Side-chain swaps in an antibody Fv against SpoVG

The target is the putative septation protein SpoVG, from bacteria: MQVTEVRIRKVGQDGSKMKAVCSVTFDNVFVVHDIKVVEGERGLFVAMPSRRTPAGEFRDIAHPITSDARQTIQEAILKAYQEME

The starting Fv, numbered sequentially along each of VH and VL: VH: EVKLEESGGGLVQPGGSMKLSCVASGFRSSFYRMNWVRQSPEKGLEWVAEIYIQLNKAVTYYAESVKGRFTISSDKSKRSVYLQMNNLRAEDTGIYFCSLEVNFDNYWGQGTLVTVSS VL: QAVVTQESALTTSPGETVTLTCRSSTGAAIGPDGVNWVQEKPDHLFTGLIGGTSIRNPGVPARFSGSLIGDKAALTITGAQTDDEAIYFCALWLSKQWVFGGGTKLTVL

Modelled complex:
Amino acid sequence: MQVTEVRIRKVGQDGSKMKAVCSVTFDNVFVVHDIKVVEGERGLFVAMPSRRTPAGEFRDIAHPITSDARQTIQEAILKAYQEME
Amino acid sequence: EVKLEESGGGLVQPGGSMKLSCVASGFRSSFYRMNWVRQSPEKGLEWVAEIYIQLNKAVTYYAESVKGRFTISSDKSKRSVYLQMNNLRAEDTGIYFCSLEVNFDNYWGQGTLVTVSS
Amino acid sequence: QAVVTQESALTTSPGETVTLTCRSSTGAAIGPDGVNWVQEKPDHLFTGLIGGTSIRNPGVPARFSGSLIGDKAALTITGAQTDDEAIYFCALWLSKQWVFGGGTKLTVL
């Protein structure tokens, strides 16, 4: 599974924790929307799209299930984000 | 398989200097963090320093107890991190572990012993 | 200075569910990227378990899970095994520093 496209736009004002929203296309055939670049307490990280459950917890609606896939997705997104700056 | 290998520990006198090294292999990310964490009987597990490699940039953080005395640095081409320790004190004695964080996955080395004693 | 508090010791039995907790002495809110759980086994063998609040490290069994409960980070072992007997440390990111707790010694009888 390869990342074949990243579409990314900056969002929010200075001081906002959400820095960008993106979509990622896999193998030219499947896209995931609403992936976010977030400024955490320790710097930027990638958050998968999620939904709030009735219990008030957040649950990812799409997520990688292997560390290799997680790293591949993060690498593509954070490289694209840095190129916008 | 991610592997970490620390080196450079040993015996040093108070006021002396020492440089620790850690080589990390088995990962391919350009966005990763390396940490030094030390363990002693008196203080348990104590974080020392972090370097966050962000493609072509790096950001460093230090524990207050080592600020101004210790310097974390990296050689990205060798996938190595270093801890330069100056003006060492007895309370700096401990086993120093290197750790690697890649997208919330954390890997630990086996540690290198630093003894600060006359 | 903030101190990270963990249970000093817990005892459980094989097959039972046990939850270890971790909090700042000040009750500071825990960010989604500000938790680490690490297992220590004899001869200073450290294995990362959970990063962020709930992300399981590679090779960590599914019986280990992380969560936030109020101002606490929690590590839950669902169906404990004798092999889980170890010391469990948490670290919280507080004021631009990782602060480790004192560790919880888990005994599985």

Nothing here comes from a binding measurement; every structure and outcome is a prediction.

Candidate 1. The predicted effect of VH Y52W + VH N103S + VL D33E + VL N57T on binding is favorable. In CDR-H2, VH Trp52 gives up the tyrosine's hydrogen bond to the backbone of target Leu44 and lies against Gly43 and Leu44. In CDR-H3, VH Ser103 still hydrogen-bonds to target Arg70, while its packing moves from Gln74 to Gln71. In CDR-L1, the longer VL Glu33 keeps the aspartate's hydrogen bonds to the target's Glu41–Arg42 loop and packs on Arg42 in place of Gly40. VL position 57 has no steady contact either way. The credit cannot be divided, and all four swaps enter the current lead.

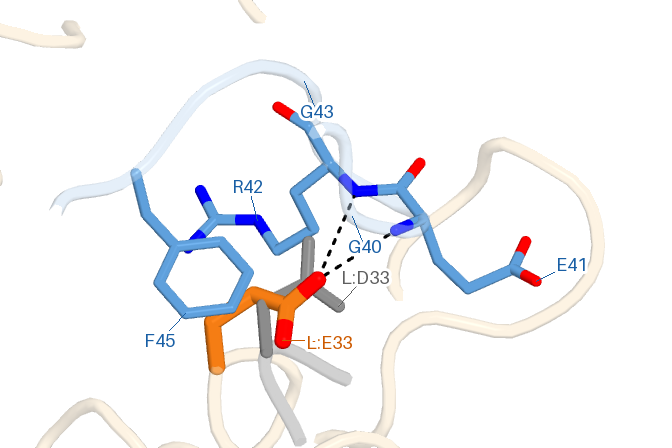
VL D33E beside target Gly40, Glu41, Arg42, Gly43 and Phe45, with the old side chain gray, the new one orange and target residues blue. Only one of the repeated predictions is pictured each time, with dashes for its possible hydrogen bonds; a bond that most other predictions lack is treated as absent in the text.

Candidate 2. Following VH R33H + VH N56K, the complex shows improved predicted binding. VH Arg33, in CDR-H1, holds a positive charge close to target Arg42. Histidine keeps the packing and the hydrogen bond to that residue's backbone and, being mostly neutral, probably relieves the repulsion. VH Asn56 has no steady partner, whereas lysine reaches target Gln82 and forms a salt bridge with the terminal Glu85. Either change could account for the gain, and both carry forward.

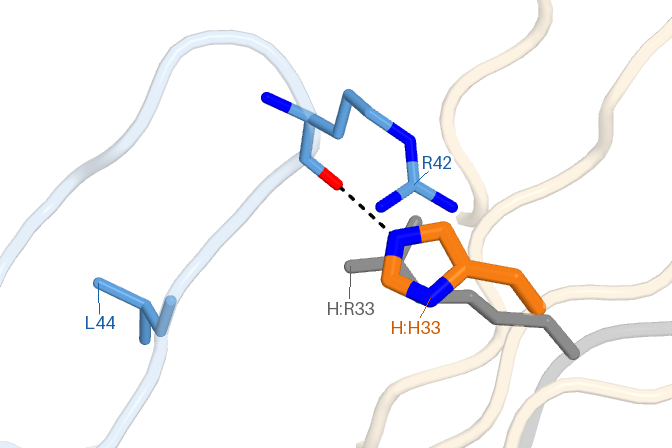
VH R33H with target Arg42 and Leu44.

Candidate 3. Modelling of VH W52R + VH L55R against the target places it far below the current lead. VH Arg52 hydrogen-bonds to the backbone of target Glu41 and Arg42 but gives up the tryptophan's contact with Gly43. VH Leu55 rests on target Lys79 and Gln82; arginine loses Gln82 and gains a salt bridge to Glu83, with its charge close to Lys79. Placing cations beside two basic target residues plausibly costs more than the new bonds return. Neither swap is kept.

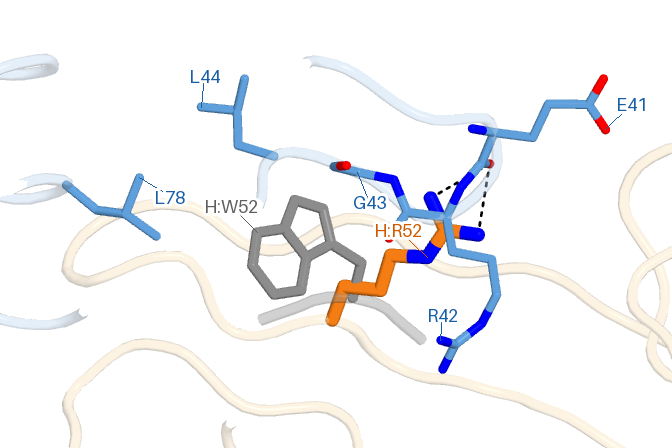
VH W52R with target Glu41, Arg42, Gly43, Leu44 and Leu78.

Candidate 4. The binder carrying VH H33E + VH Q54S + VH S103T + VH D105R is predicted to underperform the current lead by a wide margin. It docks in a different pose. VH Glu33 pairs with target Arg7, VH Ser54 moves from Gln82 to Glu83 and Met84, and VH Thr103 and VH Arg105 only graze Lys10, Gly12 and Gln13. The original VH Asp105 hydrogen-bonds to target Ser67 and forms a salt bridge with Arg70, so reversing its charge is a likely contributor, though not an isolated one. The set is dropped.

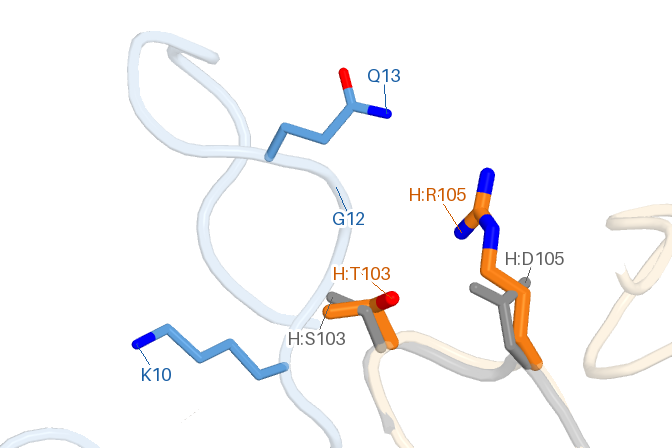
VH S103T + VH D105R near target Lys10, Gly12 and Gln13, with the old binder laid onto the new pose.

Candidate 5. Benchmarked against the current lead, the VH F104L + VL G31S variant ranks higher for predicted binding. VH Phe104 packs against target Phe45, on a strand, and leucine makes no steady contact at all. VL Ser31 adds a contact with target Glu41 that glycine lacks. Nearby, VL Trp93 regains a hydrogen bond to the backbone of Glu41, and VH His33 bonds to the Arg42 side chain. A closer fit around this target loop may outweigh the lost aromatic contact. This variant becomes the current lead.

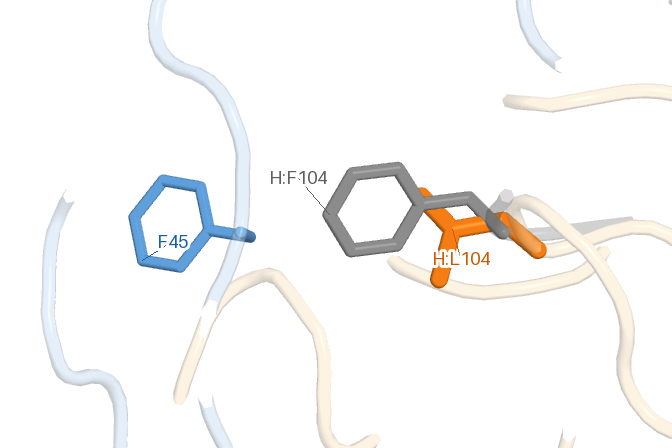
VH F104L with target Phe45.

Candidate 6. In the model, VH F31L + VH S103N appears to compromise binding severely. VH Phe31, in CDR-H1, spreads over target Glu75, Leu78, Lys79 and Gln82 along a helix, while leucine touches only Leu78. VH Asn103 keeps the backbone hydrogen bond to target Arg70 but replaces the serine's hydrogen bond to Gln74 with packing. The salt bridge from VH Lys56 to target Glu85 also goes. Reduced coverage of the helix is a likely cause, and the lead stays as it is.

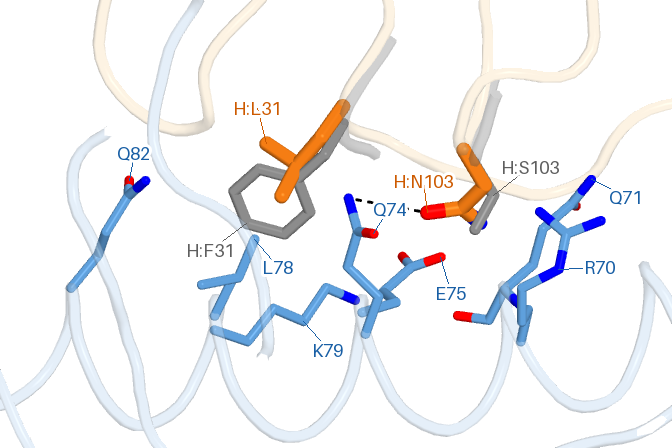
VH F31L + VH S103N with target Arg70, Gln74, Glu75, Leu78, Lys79 and Gln82.

Candidate 7. The computed effect of VH R28Y + VH S30N + VL E33Y + VL G34W on binding is detrimental. VH Tyr28 exchanges a salt bridge with target Asp68 for packing on Glu75, and VH Asn30 preserves the serine's hydrogen bonds to Glu75. VL Tyr33 leaves target Glu41 and Arg42 for Phe45, while VL Trp34 lies against Arg42 and Phe45. VH His33, VH Trp52 and VL Trp93 each lose a contact with the target loop, suggesting that the two added rings disturb its fit. None is retained.

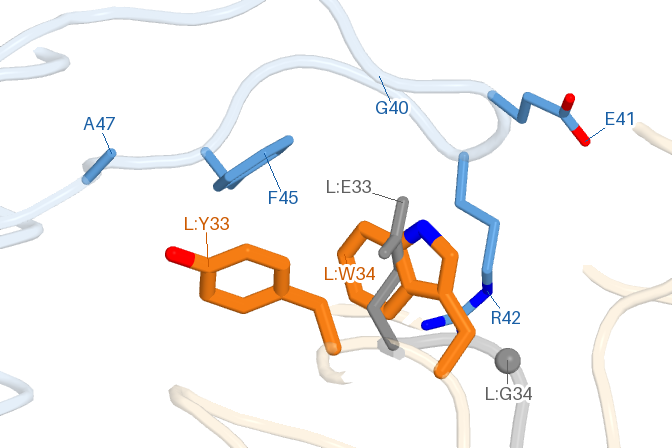
VL E33Y + VL G34W with target Gly40, Glu41, Arg42 and Phe45.

Candidate 8. Following VH E101N + VL I55L, the complex shows essentially unchanged predicted binding. In CDR-L2, VL Leu55 packs on target Arg70 as isoleucine does. VH Asn101 loses the glutamate's salt bridge and barely reaches target Arg42. That bridge seems dispensable here, perhaps because VH Glu50 also pairs with Arg42. The current lead stands.

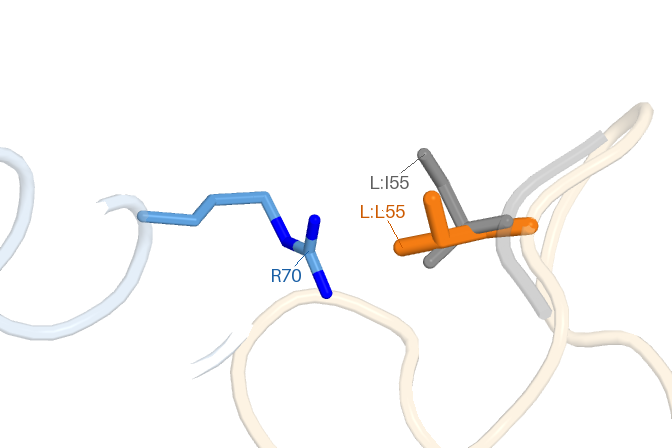
VL I55L with target Arg70.

Candidate 9. Modelling places VH H33Q + VH Q54S + VH D105H + VL I55Q far below the current lead. No reliable pose emerges, so the new contacts cannot be described. The swaps replace the residues that meet target Arg42 (VH His33), Gln82 (VH Gln54) and Arg70 (VH Asp105 and VL Ile55). Disturbing three parts of the site together may be too much. Candidate 4 changes the same three VH positions, so it cannot separate them either. The set is discarded.

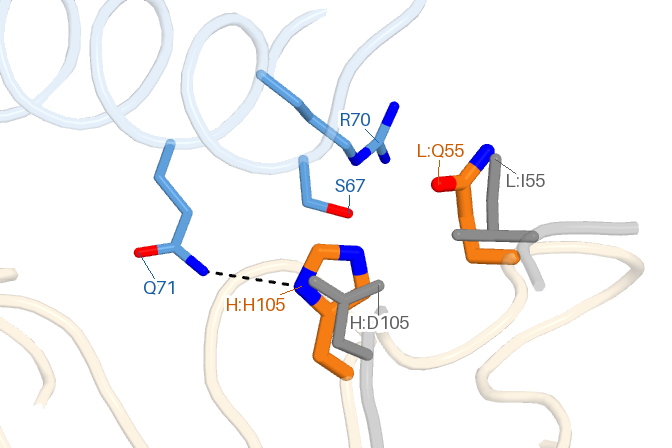
VH D105H + VL I55Q with target Ser67, Arg70 and Gln71.

Candidate 10. The binder carrying VH R28T + VL G34L roughly matches the current lead in predicted binding. VH Thr28 loses the salt bridge to target Asp68 and finds no other steady partner. VL Leu34 adds packing on target Glu41 and Arg42, but VL Glu33 loses its hold on both, and VL Trp93 loses its hydrogen bond to Glu41. The gains and losses may simply cancel. Neither swap is adopted.

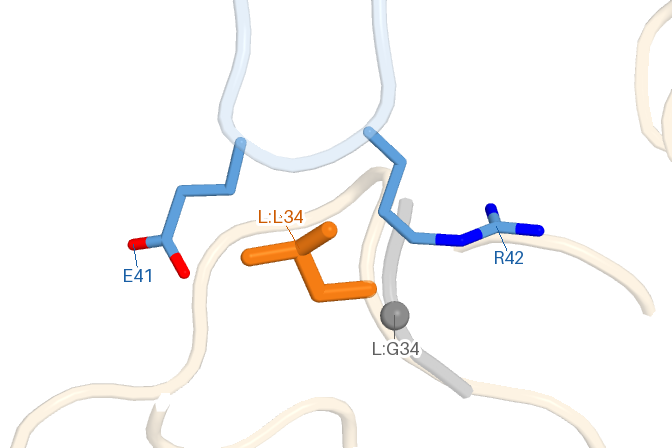
VL G34L with target Glu41 and Arg42.

Candidate 11. Against the current lead, the VH F31S + VH S103G variant ranks far lower for predicted binding. VH Ser31 keeps none of the phenylalanine's helix contacts. VH Gly103 loses the hydrogen bonds to target Arg70 and Gln74 and only brushes Phe45. The pose shifts, and VH Ser29 and VH Ser30 each lose a hydrogen bond to target Glu75. With less to hold it at two points along the helix, the binder seems to slip. The lead is unchanged.

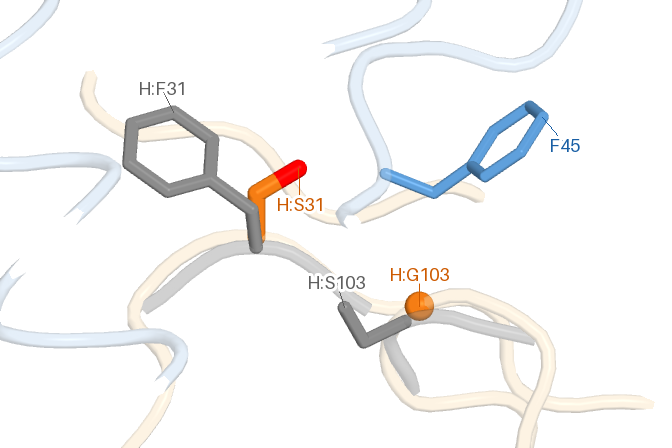
VH F31S + VH S103G near target Phe45, with the old binder laid onto the new pose.

Candidate 12. By computation, VH F27H + VH L55Y + VH E101K + VL E33M appears to compromise binding. VH His27 loses a marginal contact with target Gln71. VH Tyr55 still packs on target Lys79 and Gln82 and hydrogen-bonds to Glu83, but the neighboring VH Lys56 loses its bridge to Glu85. VH Lys101 replaces a salt bridge to target Arg42 with a like charge that scarcely touches it. VL Met33, like the earlier tyrosine, abandons the target loop for Phe45. Stripping two acidic side chains from around Arg42 may explain the decline. These swaps are left out.

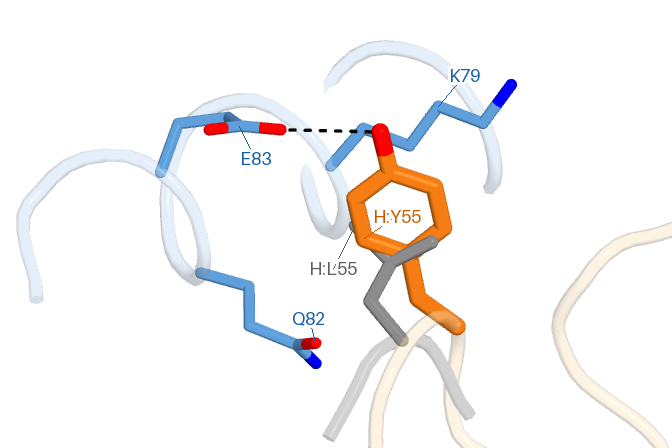
VH L55Y with target Lys79, Gln82 and Glu83.

Candidate 13. The modelled effect of VH F31M + VH S103D on binding is strongly detrimental. VH Met31, like leucine, reaches only target Leu78. VH Asp103 keeps the backbone hydrogen bond to target Arg70 but forms no salt bridge with it, and the hydrogen bond to Gln74 disappears. VH Lys56 again loses target Glu85. A flexible hydrophobic chain seems a poor substitute for the broad ring, though the aspartate may share the blame. The pair is dropped.

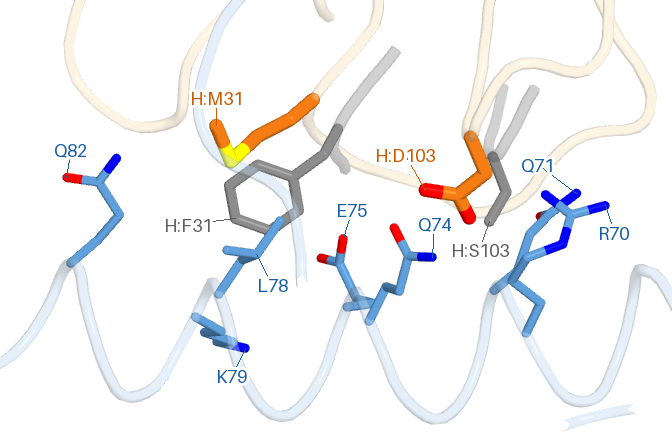
VH F31M + VH S103D with target Arg70, Gln74, Glu75, Leu78, Lys79 and Gln82.

Candidate 14. Following VH R28K + VH H33R + VH V102I + VH S103N, the complex shows impaired predicted binding. VH Lys28 fails to keep the bridge to target Asp68, while VH Ile102 packs on Gln71 as valine does. The other two swaps restore starting residues: VH Arg33 brings back the like charge beside target Arg42, and VH Asn103 lacks the hydrogen bond to Gln74. VH Trp52 also loses its packing on Arg42, and VH Lys56 its bridge to Glu85. This fits the idea that the earlier histidine and serine help, without proving either. The current lead is retained.

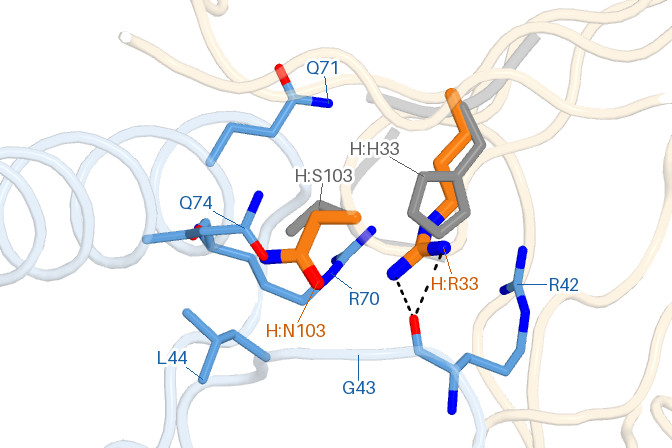
VH S103N + VH H33R with target Arg42, Gly43, Leu44, Arg70, Gln71 and Gln74.

Candidate 15. Modelling of VH F27W + VH F31M places it far below the current lead. VH Trp27 skims target Gln71 just as phenylalanine does. VH Met31 touches target Glu75 and Leu78 but misses Lys79 and Gln82, and the bridge from VH Lys56 to Glu85 breaks. With VH Ser103 intact this time, the result points more directly to the loss of VH Phe31, although an indirect effect of the tryptophan remains possible. Neither swap carries forward.

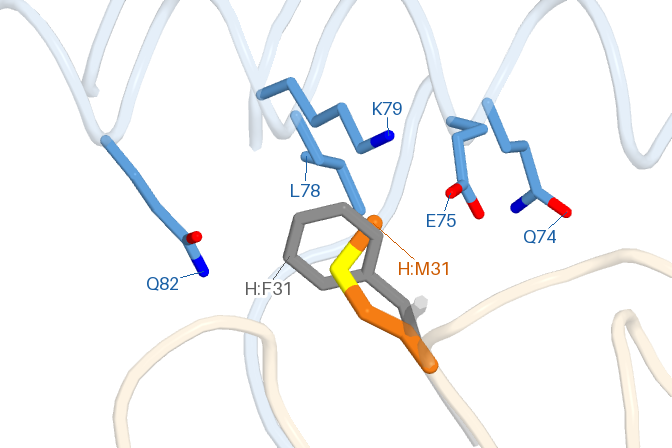
VH F31M with target Gln74, Glu75, Leu78, Lys79 and Gln82.

The best design overall is candidate 5, which has a confidently modelled interface and is predicted to bind far better than the start. It carries VH R33H + VH Y52W + VH N56K + VH N103S + VH F104L + VL G31S + VL D33E + VL N57T.

Its sequences are: VH: EVKLEESGGGLVQPGGSMKLSCVASGFRSSFYHMNWVRQSPEKGLEWVAEIWIQLKKAVTYYAESVKGRFTISSDKSKRSVYLQMNNLRAEDTGIYFCSLEVSLDNYWGQGTLVTVSS VL: QAVVTQESALTTSPGETVTLTCRSSTGAAISPEGVNWVQEKPDHLFTGLIGGTSIRTPGVPARFSGSLIGDKAALTITGAQTDDEAIYFCALWLSKQWVFGGGTKLTVL

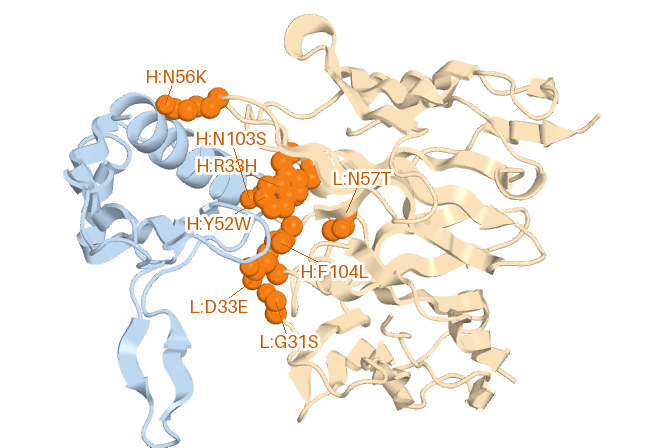
The whole final complex, with the target pale blue, the binder pale orange and side chains that differ from the start as orange spheres.

Along the target's helical surface, the predictions favor a broad aromatic side chain spanning Glu75, Leu78, Lys79 and Gln82. Every candidate that replaces VH Phe31 falls far behind, though none changes it alone. Around that ring, the favored arrangement has VH Ser29 and VH Ser30 bonding to target Glu75, VH Gln54 and VH Leu55 meeting Gln82, and VH Lys56 reaching Glu85. At target Arg70, it has a small polar VH Ser103 that also bonds to Gln74, an acidic VH Asp105, and an aliphatic residue at VL position 55.

At the target's Glu41–Arg42 loop, the predictions favor acidic partners (VH Glu50 and VL Glu33), a mostly neutral VH His33, and tryptophans that pack on Arg42 (VH Trp52, VL Trp93 and VL Trp98). The salt bridges from VH Arg28 and VH Glu101, and packing on target Phe45, look less important. The predictions argue against positive charges beside target Arg42, Arg70 or Lys79, against large rings at VL positions 33 and 34 together, and against smaller or more flexible side chains at VH position 31.